The target, a bacterial HEPN domain-containing protein: MEDKYYSELVLIRMERAAELLKDAEELLINGSYKSANNRAYYAIEKAINALLIDKHIETKTHNGALKMFNVEYVRVENAYFTDEDYRLIAKAEQIRSVSDYDDFYVASKEETKKQVENAQYLIDKIKAYFHYEKN

The starting binder, an antibody Fv: VH: EVQLVQSGAEVKKPGESLKISCKGSGYDFTIHYIGWVRQMPGKGLEWMGIIFPVASFKRYSPSFQGQVTISADKSITTAYLQWSSLKASDTAMYYCARASGKSYTRLDHWGQGTLVTVSS VL: DIVMTQTPLSSPVTLGQPASISCRSSQSLLDILGIKYLYWLQQRPGQPPRLLIYEVSNRASGVPDRFSGSGAGTDFTLKISRVEAEDVGVYYCMQGSEEPPTFGGGTKVEIK

A model of the two together, with the target as the first chain:
């Protein structure tokens, strides 16, 4: 019963991540760069939460989730995820924060495109992880 | 034992296409990054890009973006580097290298190299 | 791009004597994880490169302990405590902290 609950949550989080990524792509095309950065990060966040839910780990903050991802998925033997993956997530959070709260931040098309591409990469890698783990 | 075995030397003319290969064995090919490094005659090393075979992830150095294509076939544990139209300036030794550990820039195993010569 | 500058270009050394190779980065290699992604590679004549040192000072598997790496600020050093004949070749530093990863120009170690 609890295993089915966590499996369903993983699926829900990954579906939400895909929706948010699609939103980010559309916002990028429409030139809404700050909004695209926001959606790209939250797409990543939902996928990271799916990884943590798969290990029955709950966190209350962005920093807590990123810390637990590092501990549980990067700082382990024969890790599937790398320091670069951690760095991309941390960078996406920073860019989201300045996009949401810094009235003087100007988001560029080039930087926003890279953030959406990085989100696509991380979500694809996490999808592949769940497929790889099952096999 | 980890091995990366590259395809043999190539002699080509400008304008021709080329696809060289790097076959990995002795490890799980699907979850390790493979990078490509160029060494022009008598010169140092240049990072060209990487691929992560299990996911749709490729990253190119800006100098090589649009100049080459990196790909992989997981079913035969092989990575590829290809040109659609070779130039004389593509004459070089090309290495594949596997990344391992906590960073995809930690290139811990290298293929033997593929010499590509492009001349009129 | 981060420029990696190596000195010397050539280091002729008497067998059994130490060698020291310097590498300087054009900016800090320290990333958000507190890690410096600085590598040393060895390329023996006619051979592919081989990883010697990762993260400034860690020896890769199978690398003899006569090889050591260190660094402070943007300055990094590879030392060979007692050069052997098999150590002849070109040594490259490489950074992995910022894309694209970049290499130093190389230092040729040879026996005089």
């Amino acid at each position: 019963m609890e295993d089915k609950y966590y499996s369903e949550l993983v699926l829900i989080r990954m579906e939400r991540a895909a929706e948010l990524l699609k939103d980010a792509e559309e916002l990028l095309i429409n030139g809404s760069y700050k909004s695209a950065n926001n959606r790209a990060y939250y797409a990543i966040e939902k996928a990271i939460n799916a990884l943590l839910i798969d290990k029955h780990i709950e966190t209350k903050t962005h920093n807590g989730a990123l810390k637990m991802f590092n501990v549980e998925y990067v700082r382990v033997e024969n890790a599937y995820f790398t320091d670069e993956d951690y760095r991309l997530i941390a960078k996406a959070e920073q860019i989201r924060s300045v996009s949401d709260y810094d009235d003087f931040y100007v988001a560029s098309k080039e930087e926003t495109k890279k953030q959406v591409e990085n989100a696509q990469y991380l979500i694809d890698k996490i999808k592949a992880y769940f497929h790889y783990e099952k096999n | 034992e980890v091995q990366l075995v590259q395809s043999g030397a190539e002699v080509k003319k400008p304008g021709e296409s080329l696809k060289i290969s790097c076959k990995g064995s002795g490890y799980d090919f699907t979850i390790h990054y493979i990078g490509w490094v160029r060494q022009m005659p008598g010169k140092g090393l240049e990072w060209m890009g990487i691929i992560f075979p299990v996911a749709s992830f490729k990253r190119y150095s800006p100098s090589f973006q649009g100049q080459v294509t990196i790909s992989a076939d997981k079913s035969i544990t092989t990575a590829y580097l290809q040109w659609s139209s070779l130039k004389a300036s593509d004459t070089a030794m090309y290495y594949c290298a596997r990344a391992s550990g906590k960073s995809y820039t930690r290139l811990d195993h290298w293929g033997q190299g593929t010499l590509v010569t492009v001349s009129s | 791009d981060i420029v990696m500058t190596q000195t010397p270009l050539s280091s002729p050394v008497t067998l059994g004597q130490p060698a020291s190779i310097s590498c300087r980065s054009s900016q800090s290699l320290l990333d958000i994880l507190g890690i410096k992604y600085l590598y040393w590679l060895q390329q023996r004549p006619g051979q592919p490169p081989r990883l010697l040192i990762y993260e400034v000072s860690n020896r890769a598997s199978g690398v003899p302990d006569r090889f050591s790496g260190s660094g402070a600020g943007t300055d990094f050093t590879l030392k060979i405590s007692r050069v052997e004949a098999e150590d002849v070749g070109v040594y490259y530093c490489m950074q992995g902290s910022e894309e694209p990863p970049t290499f130093g120009g190389g230092t040729k170690v040879e026996i005089k």

The site includes a target loop from Asn78 to Thr82, the following helix bearing Asp83, Glu84 and Arg87, and a helical stretch from Asn118 to Glu133. Binder residues carry H: for the heavy chain or L: for the light chain, target residues have no prefix, and numbering is sequential along each chain. All structures and binding changes here are computed rather than measured.

Problem: With the starting design as the running best, what does H:p.Ser56Thr in CDR-H2 do?

Solution: It is expected to make little difference, and serine stays. H:Ser56 only grazes Asp124, and threonine finds no lasting partner, so its extra methyl group seems to have nothing to rest against.

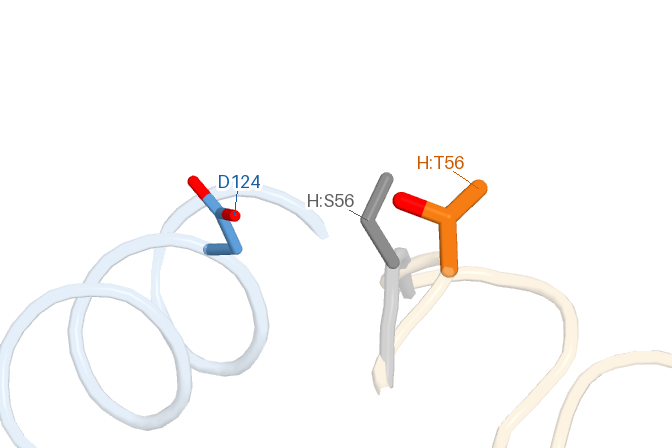
H:p.Ser56Thr near Asp124, with the old side chain gray, the new one orange and the target blue. In every panel, a dashed line is a polar contact in that particular model; the text goes by what most predictions agree on, which may be fewer bonds.

Problem: How does L:p.Tyr37Arg in CDR-L1 fare?

Solution: Predicted binding is about level, so tyrosine remains. L:Tyr37 lies against Asp83 and hydrogen-bonds to it. Arginine keeps the packing and forms a salt bridge, but brings its positive charge near Arg87, while heavy-chain contacts with Ala128 and Val74 lapse. These gains and costs may cancel.

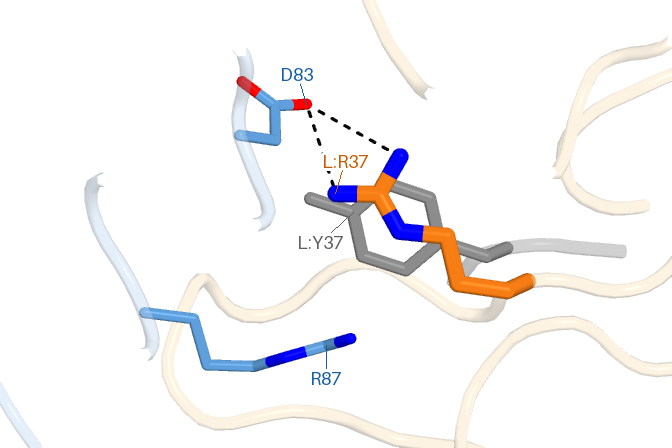
L:p.Tyr37Arg beside the target's Asp83 and Arg87.

Problem: Does lengthening an acid in CDR-L1, through L:p.Asp31Glu, matter?

Solution: The swap is expected neither to help nor to hurt, and is set aside. L:Asp31 forms a salt bridge with Arg87, whereas glutamate holds no steady contact. L:Leu33 also leaves Asp83 and Tyr86, but L:Leu30 settles against Arg87, which may partly compensate.

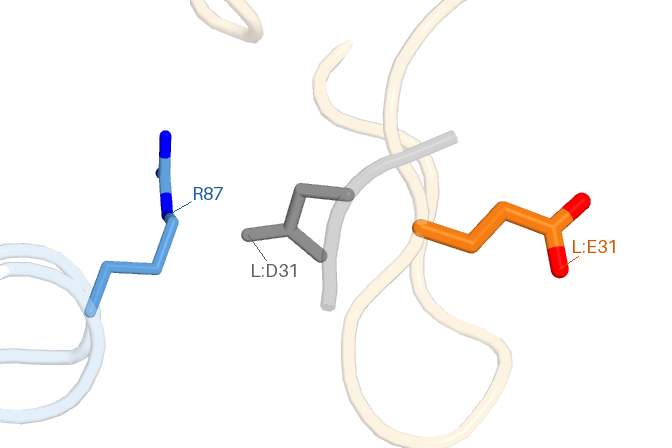
L:p.Asp31Glu with the target's Arg87.

Problem: What follows when H:p.Gly101Arg adds a long side chain to CDR-H3?

Solution: This candidate is expected to be a stronger binder and becomes the running best. Glycine has no stable contact, while arginine lies along Asn78 and Ala79 and hydrogen-bonds to their backbone. Loops often leave carbonyl oxygens exposed, and these probably suit arginine's hydrogen-bond donors. Other contacts shift too: H:Phe57 gains Asp124 and Lys125, H:Val54 moves from Ala128 to Tyr132, and H:Ile31 leaves Tyr80.

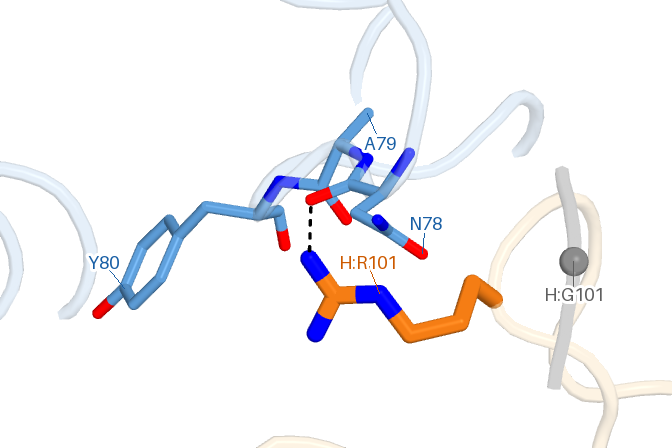
H:p.Gly101Arg alongside the target's Asn78, Ala79 and Tyr80.

Problem: With H:Arg101 in place, what comes of L:p.Leu33Val in CDR-L1?

Solution: No real change is expected, and leucine is retained. It touches both Asp83 and Tyr86, while the shorter valine reaches only Tyr86, and neighboring L:Ile32 loses Arg87. This patch appears to tolerate somewhat less packing.

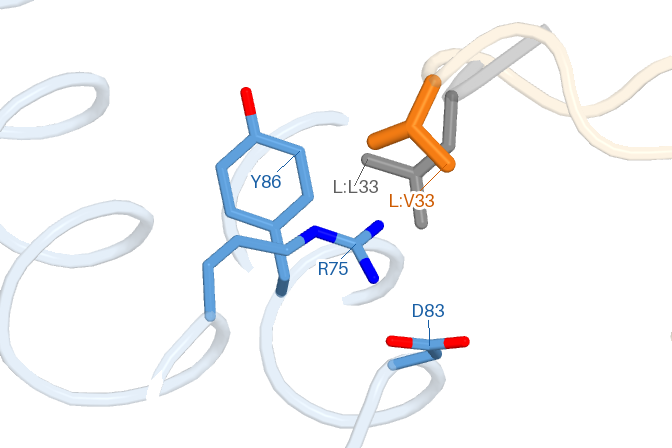
L:p.Leu33Val among the target's Arg75, Asp83 and Tyr86.

Problem: How does a charge next door, L:p.Ile32Arg, affect the design?

Solution: It is expected to hurt, so the running best stands. L:Ile32 rests on Arg87 and Ala90, and arginine exchanges that packing for a hydrogen bond to Gln94. A bond made by a long, flexible side chain may be poor payment for lost nonpolar contact, especially near the positive Arg87.

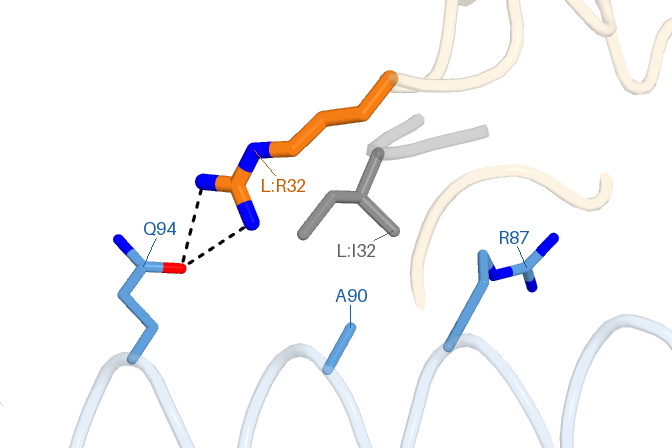
L:p.Ile32Arg with the target's Arg87, Ala90 and Gln94.

Problem: What happens with H:p.Tyr33Lys in CDR-H1?

Solution: The candidate is expected to be a much weaker binder and is dropped. H:Tyr33 sits against Thr82 and hydrogen-bonds to Tyr121 and Lys125, linking loop and helix. The lysine variant cannot be placed reliably on the target, so its contacts are unknown. Losing the ring and bringing a positive charge toward Lys125 are plausible causes.

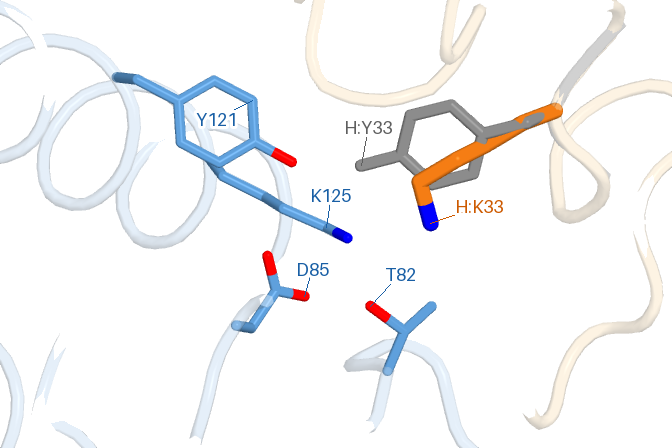
H:p.Tyr33Lys laid onto the earlier design's pose, with the target's Thr82, Asp85, Tyr121 and Lys125.

Problem: In the same loop, what is the effect of H:p.Ile31Tyr?

Solution: This swap is expected to help, and it joins H:Arg101 in the running best. Isoleucine touches Tyr132. Tyrosine instead lies against Tyr80 and Glu133 and hydrogen-bonds to the latter. A broad ring with a polar tip seems well suited to spanning an aromatic residue and an acid.

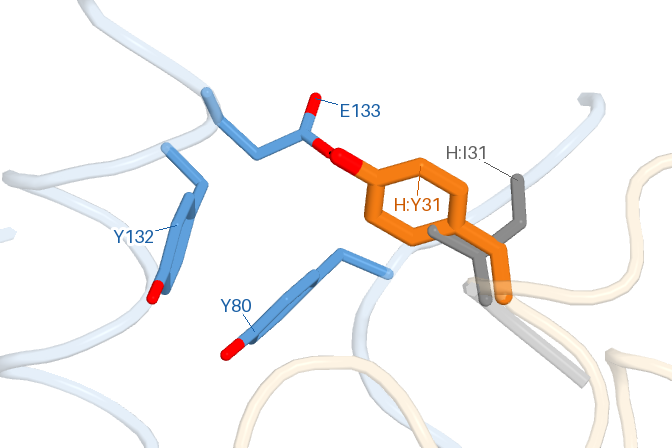
H:p.Ile31Tyr near the target's Tyr80, Tyr132 and Glu133.

Problem: How does a smaller polar residue there, H:p.Tyr31Asn, compare?

Solution: A weaker binder is expected, so H:Tyr31 stays. Asparagine merely brushes Glu133, with neither the hydrogen bond nor the Tyr80 packing. Polarity alone is apparently insufficient without tyrosine's reach and surface.

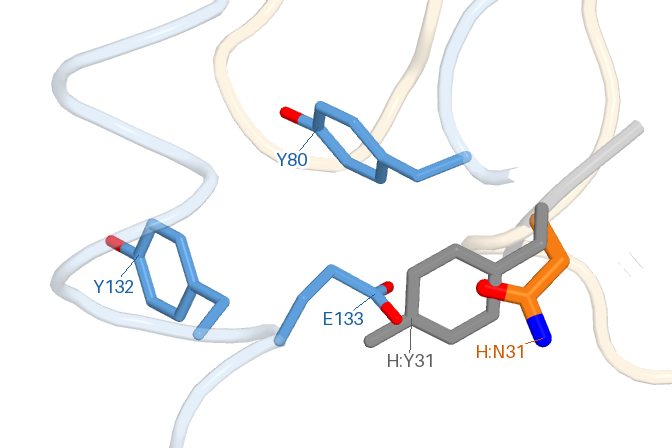
H:p.Tyr31Asn near the target's Tyr80, Tyr132 and Glu133.

Problem: What does exchanging rings in CDR-H2, through H:p.Phe52His, bring?

Solution: It is expected to hurt badly and is not kept. H:Phe52 nestles against Tyr80 and Lys125, whereas histidine only skims Lys125. H:Phe57 also loses Asp124, Lys125 and Ala128, although H:Ala55 picks up Lys125. The smaller, more polar ring probably fills this space poorly and loosens the neighboring packing.

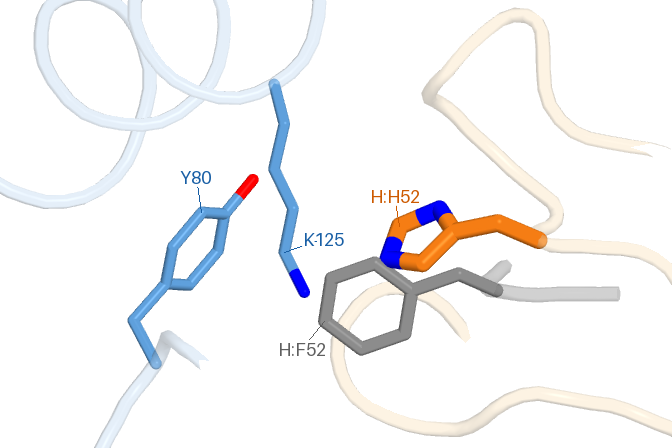
H:p.Phe52His with the target's Tyr80 and Lys125.

Problem: Now that H:Tyr31 is present, what does the reversal H:p.Arg101Gly do?

Solution: This candidate is expected to be a weaker binder, and arginine is carried forward. Glycine gives up the backbone hydrogen bonds to Asn78 and Ala79. Further along, H:Lys102 loses its salt bridge with Asp83, and H:Thr105 its backbone bond to Glu84, suggesting that arginine also steadies the rest of CDR-H3.

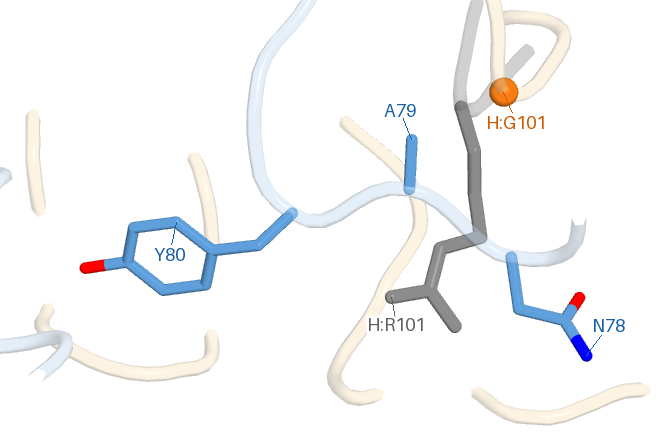
H:p.Arg101Gly alongside the target's Asn78, Ala79 and Tyr80.

Problem: Where does H:p.Phe57Ile in CDR-H2 leave the design?

Solution: It is expected to be a much stronger binder and takes over as the running best. Phenylalanine covers Tyr121, Asp124, Lys125 and Ala128, and isoleucine keeps all but Ala128. The contacts alone do not explain so large a gain, though a compact, branched side chain may sit more comfortably against this helix.

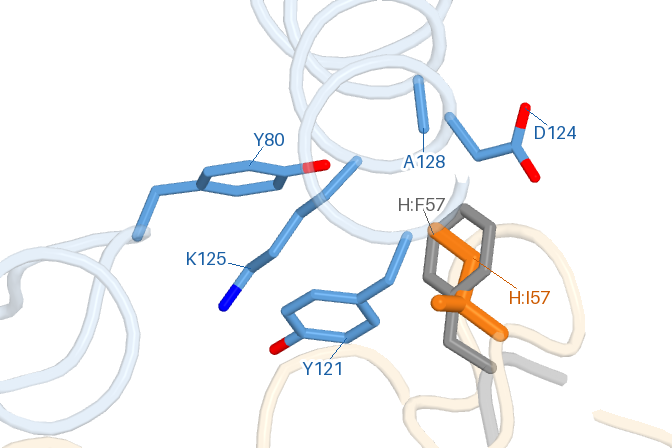
H:p.Phe57Ile among the target's Tyr80, Tyr121, Asp124, Lys125 and Ala128.

Problem: Building on H:Ile57, how does H:p.Ser103Lys in CDR-H3 fare?

Solution: The swap is expected to hurt greatly, so serine remains. H:Ser103 hydrogen-bonds to Glu84. Lysine turns instead to Asp83, packing against it and forming a salt bridge, while H:Lys102 loses those very interactions. The new charge thus seems to take its neighbor's partner at the cost of serine's own bond.

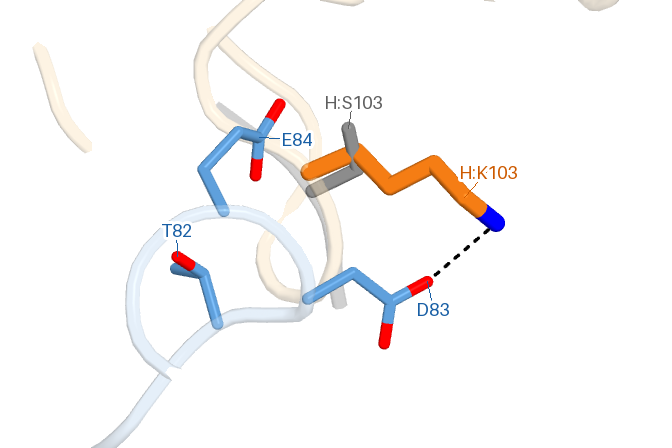
H:p.Ser103Lys beside the target's Thr82, Asp83 and Glu84.

Problem: Does the kind of positive side chain matter in H:p.Lys102Arg?

Solution: Binding is expected to be much the same, and lysine stays. Both residues lie against Asp83, share a backbone-to-backbone hydrogen bond with it, and sit near the like-charged Arg75. Arginine loses the Asp83 salt bridge but bonds to the Val74 backbone and leans on Arg75, apparently an even trade.

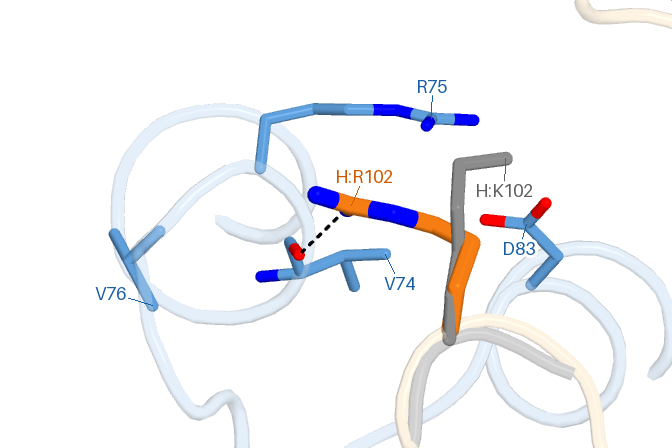
H:p.Lys102Arg with the target's Val74, Arg75, Val76 and Asp83.

Problem: Back in CDR-H2, what results from H:p.Ile57Tyr?

Solution: A far weaker binder is expected, and isoleucine holds its place. Tyrosine still meets Tyr121 and Asp124 but loses Lys125, and the backbone bond from H:Thr105 to Glu84 disappears. Since phenylalanine also trails isoleucine despite touching Lys125, ring bulk is a likelier explanation than that missing contact alone.

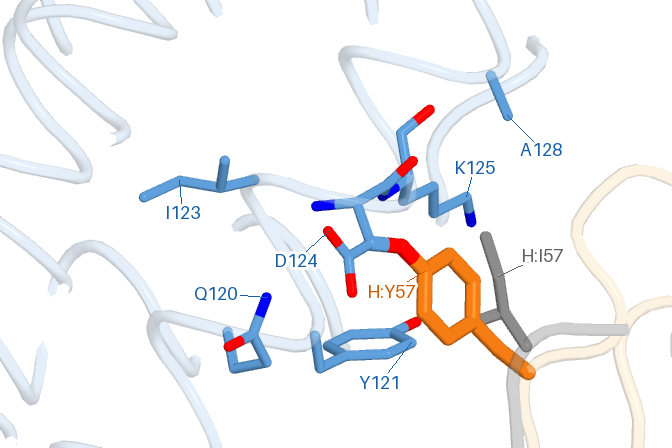
H:p.Ile57Tyr with target residues including Tyr121, Asp124, Lys125 and Ala128.

Problem: What does H:p.Tyr104Lys do in CDR-H3?

Solution: It is expected to hurt, leaving the running best unchanged. Lysine preserves the packing and backbone hydrogen bond with Glu84, but lacks tyrosine's contact with Thr82. Asp83 also loses its salt bridge with H:Lys102 and its hydrogen bond with L:Tyr37. The ring may help seat this loop in a way that a flexible chain cannot.

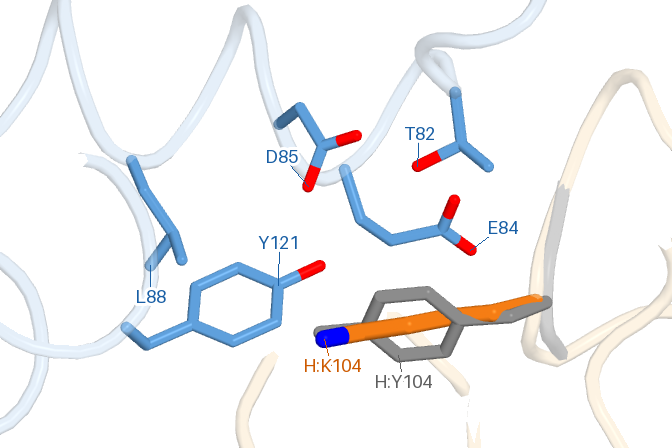
H:p.Tyr104Lys among the target's Thr82, Glu84, Asp85, Leu88 and Tyr121.

Problem: How does a larger nonpolar residue in CDR-H2, H:p.Val54Leu, compare?

Solution: The swap is expected to be roughly neutral and is not adopted. Valine rests on Tyr132, and leucine reaches Tyr80 as well. With H:Tyr31 and H:Phe52 already against Tyr80, further contact may add little.

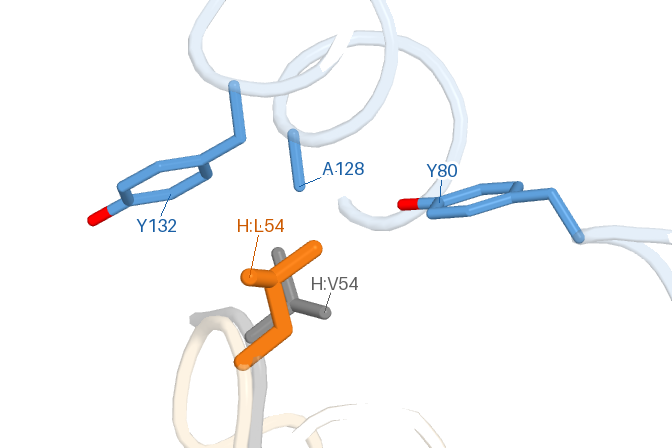
H:p.Val54Leu near the target's Tyr80, Ala128 and Tyr132.

The best candidate overall combines H:p.Ile31Tyr, H:p.Phe57Ile and H:p.Gly101Arg. Its interface is predicted with confidence, and it is expected to be a much stronger binder than the start.

Its sequence: VH: EVQLVQSGAEVKKPGESLKISCKGSGYDFTYHYIGWVRQMPGKGLEWMGIIFPVASIKRYSPSFQGQVTISADKSITTAYLQWSSLKASDTAMYYCARASRKSYTRLDHWGQGTLVTVSS VL: DIVMTQTPLSSPVTLGQPASISCRSSQSLLDILGIKYLYWLQQRPGQPPRLLIYEVSNRASGVPDRFSGSGAGTDFTLKISRVEAEDVGVYYCMQGSEEPPTFGGGTKVEIK

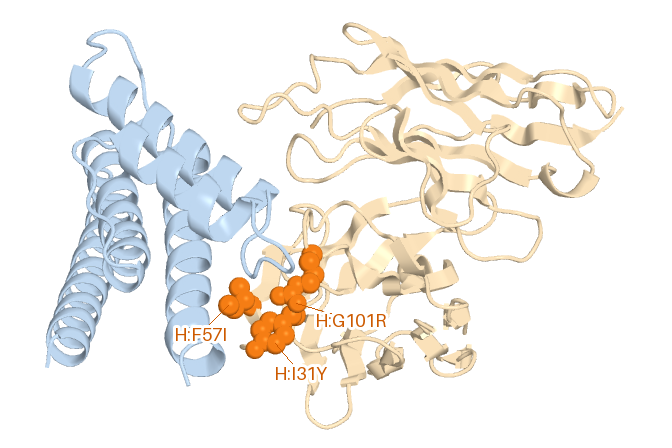
The whole final complex, with the target pale blue, the binder pale orange and side chains that differ from the start as orange spheres.

Against Tyr80, Thr82 and the helix from Tyr121 to Glu133, the predictions favor closely matched heavy-chain shapes: rings with hydrogen-bonding tips at H:Tyr31 and H:Tyr33, a nonpolar ring at H:Phe52, and a compact branched chain at H:Ile57. In CDR-H3 they favor H:Arg101 reaching the backbone of Asn78 and Ala79, lysine or arginine at H:102 beside Asp83, a small H:Ser103 bonding to Glu84, and H:Tyr104 over Thr82. On the light chain they prefer nonpolar L:Ile32 near Ala90, while tolerating the swaps tried at L:31, L:33 and L:37.

They disfavor aromatic rings at H:57, histidine at H:52, asparagine at H:31 and glycine at H:101. They also argue against adding positive charge simply because the site contains acids: lysine at H:33, H:103 or H:104 and arginine at L:32 are all expected to hurt. The added charge that is expected to help, H:Arg101, finds partners of its own from a position that had no contact to lose.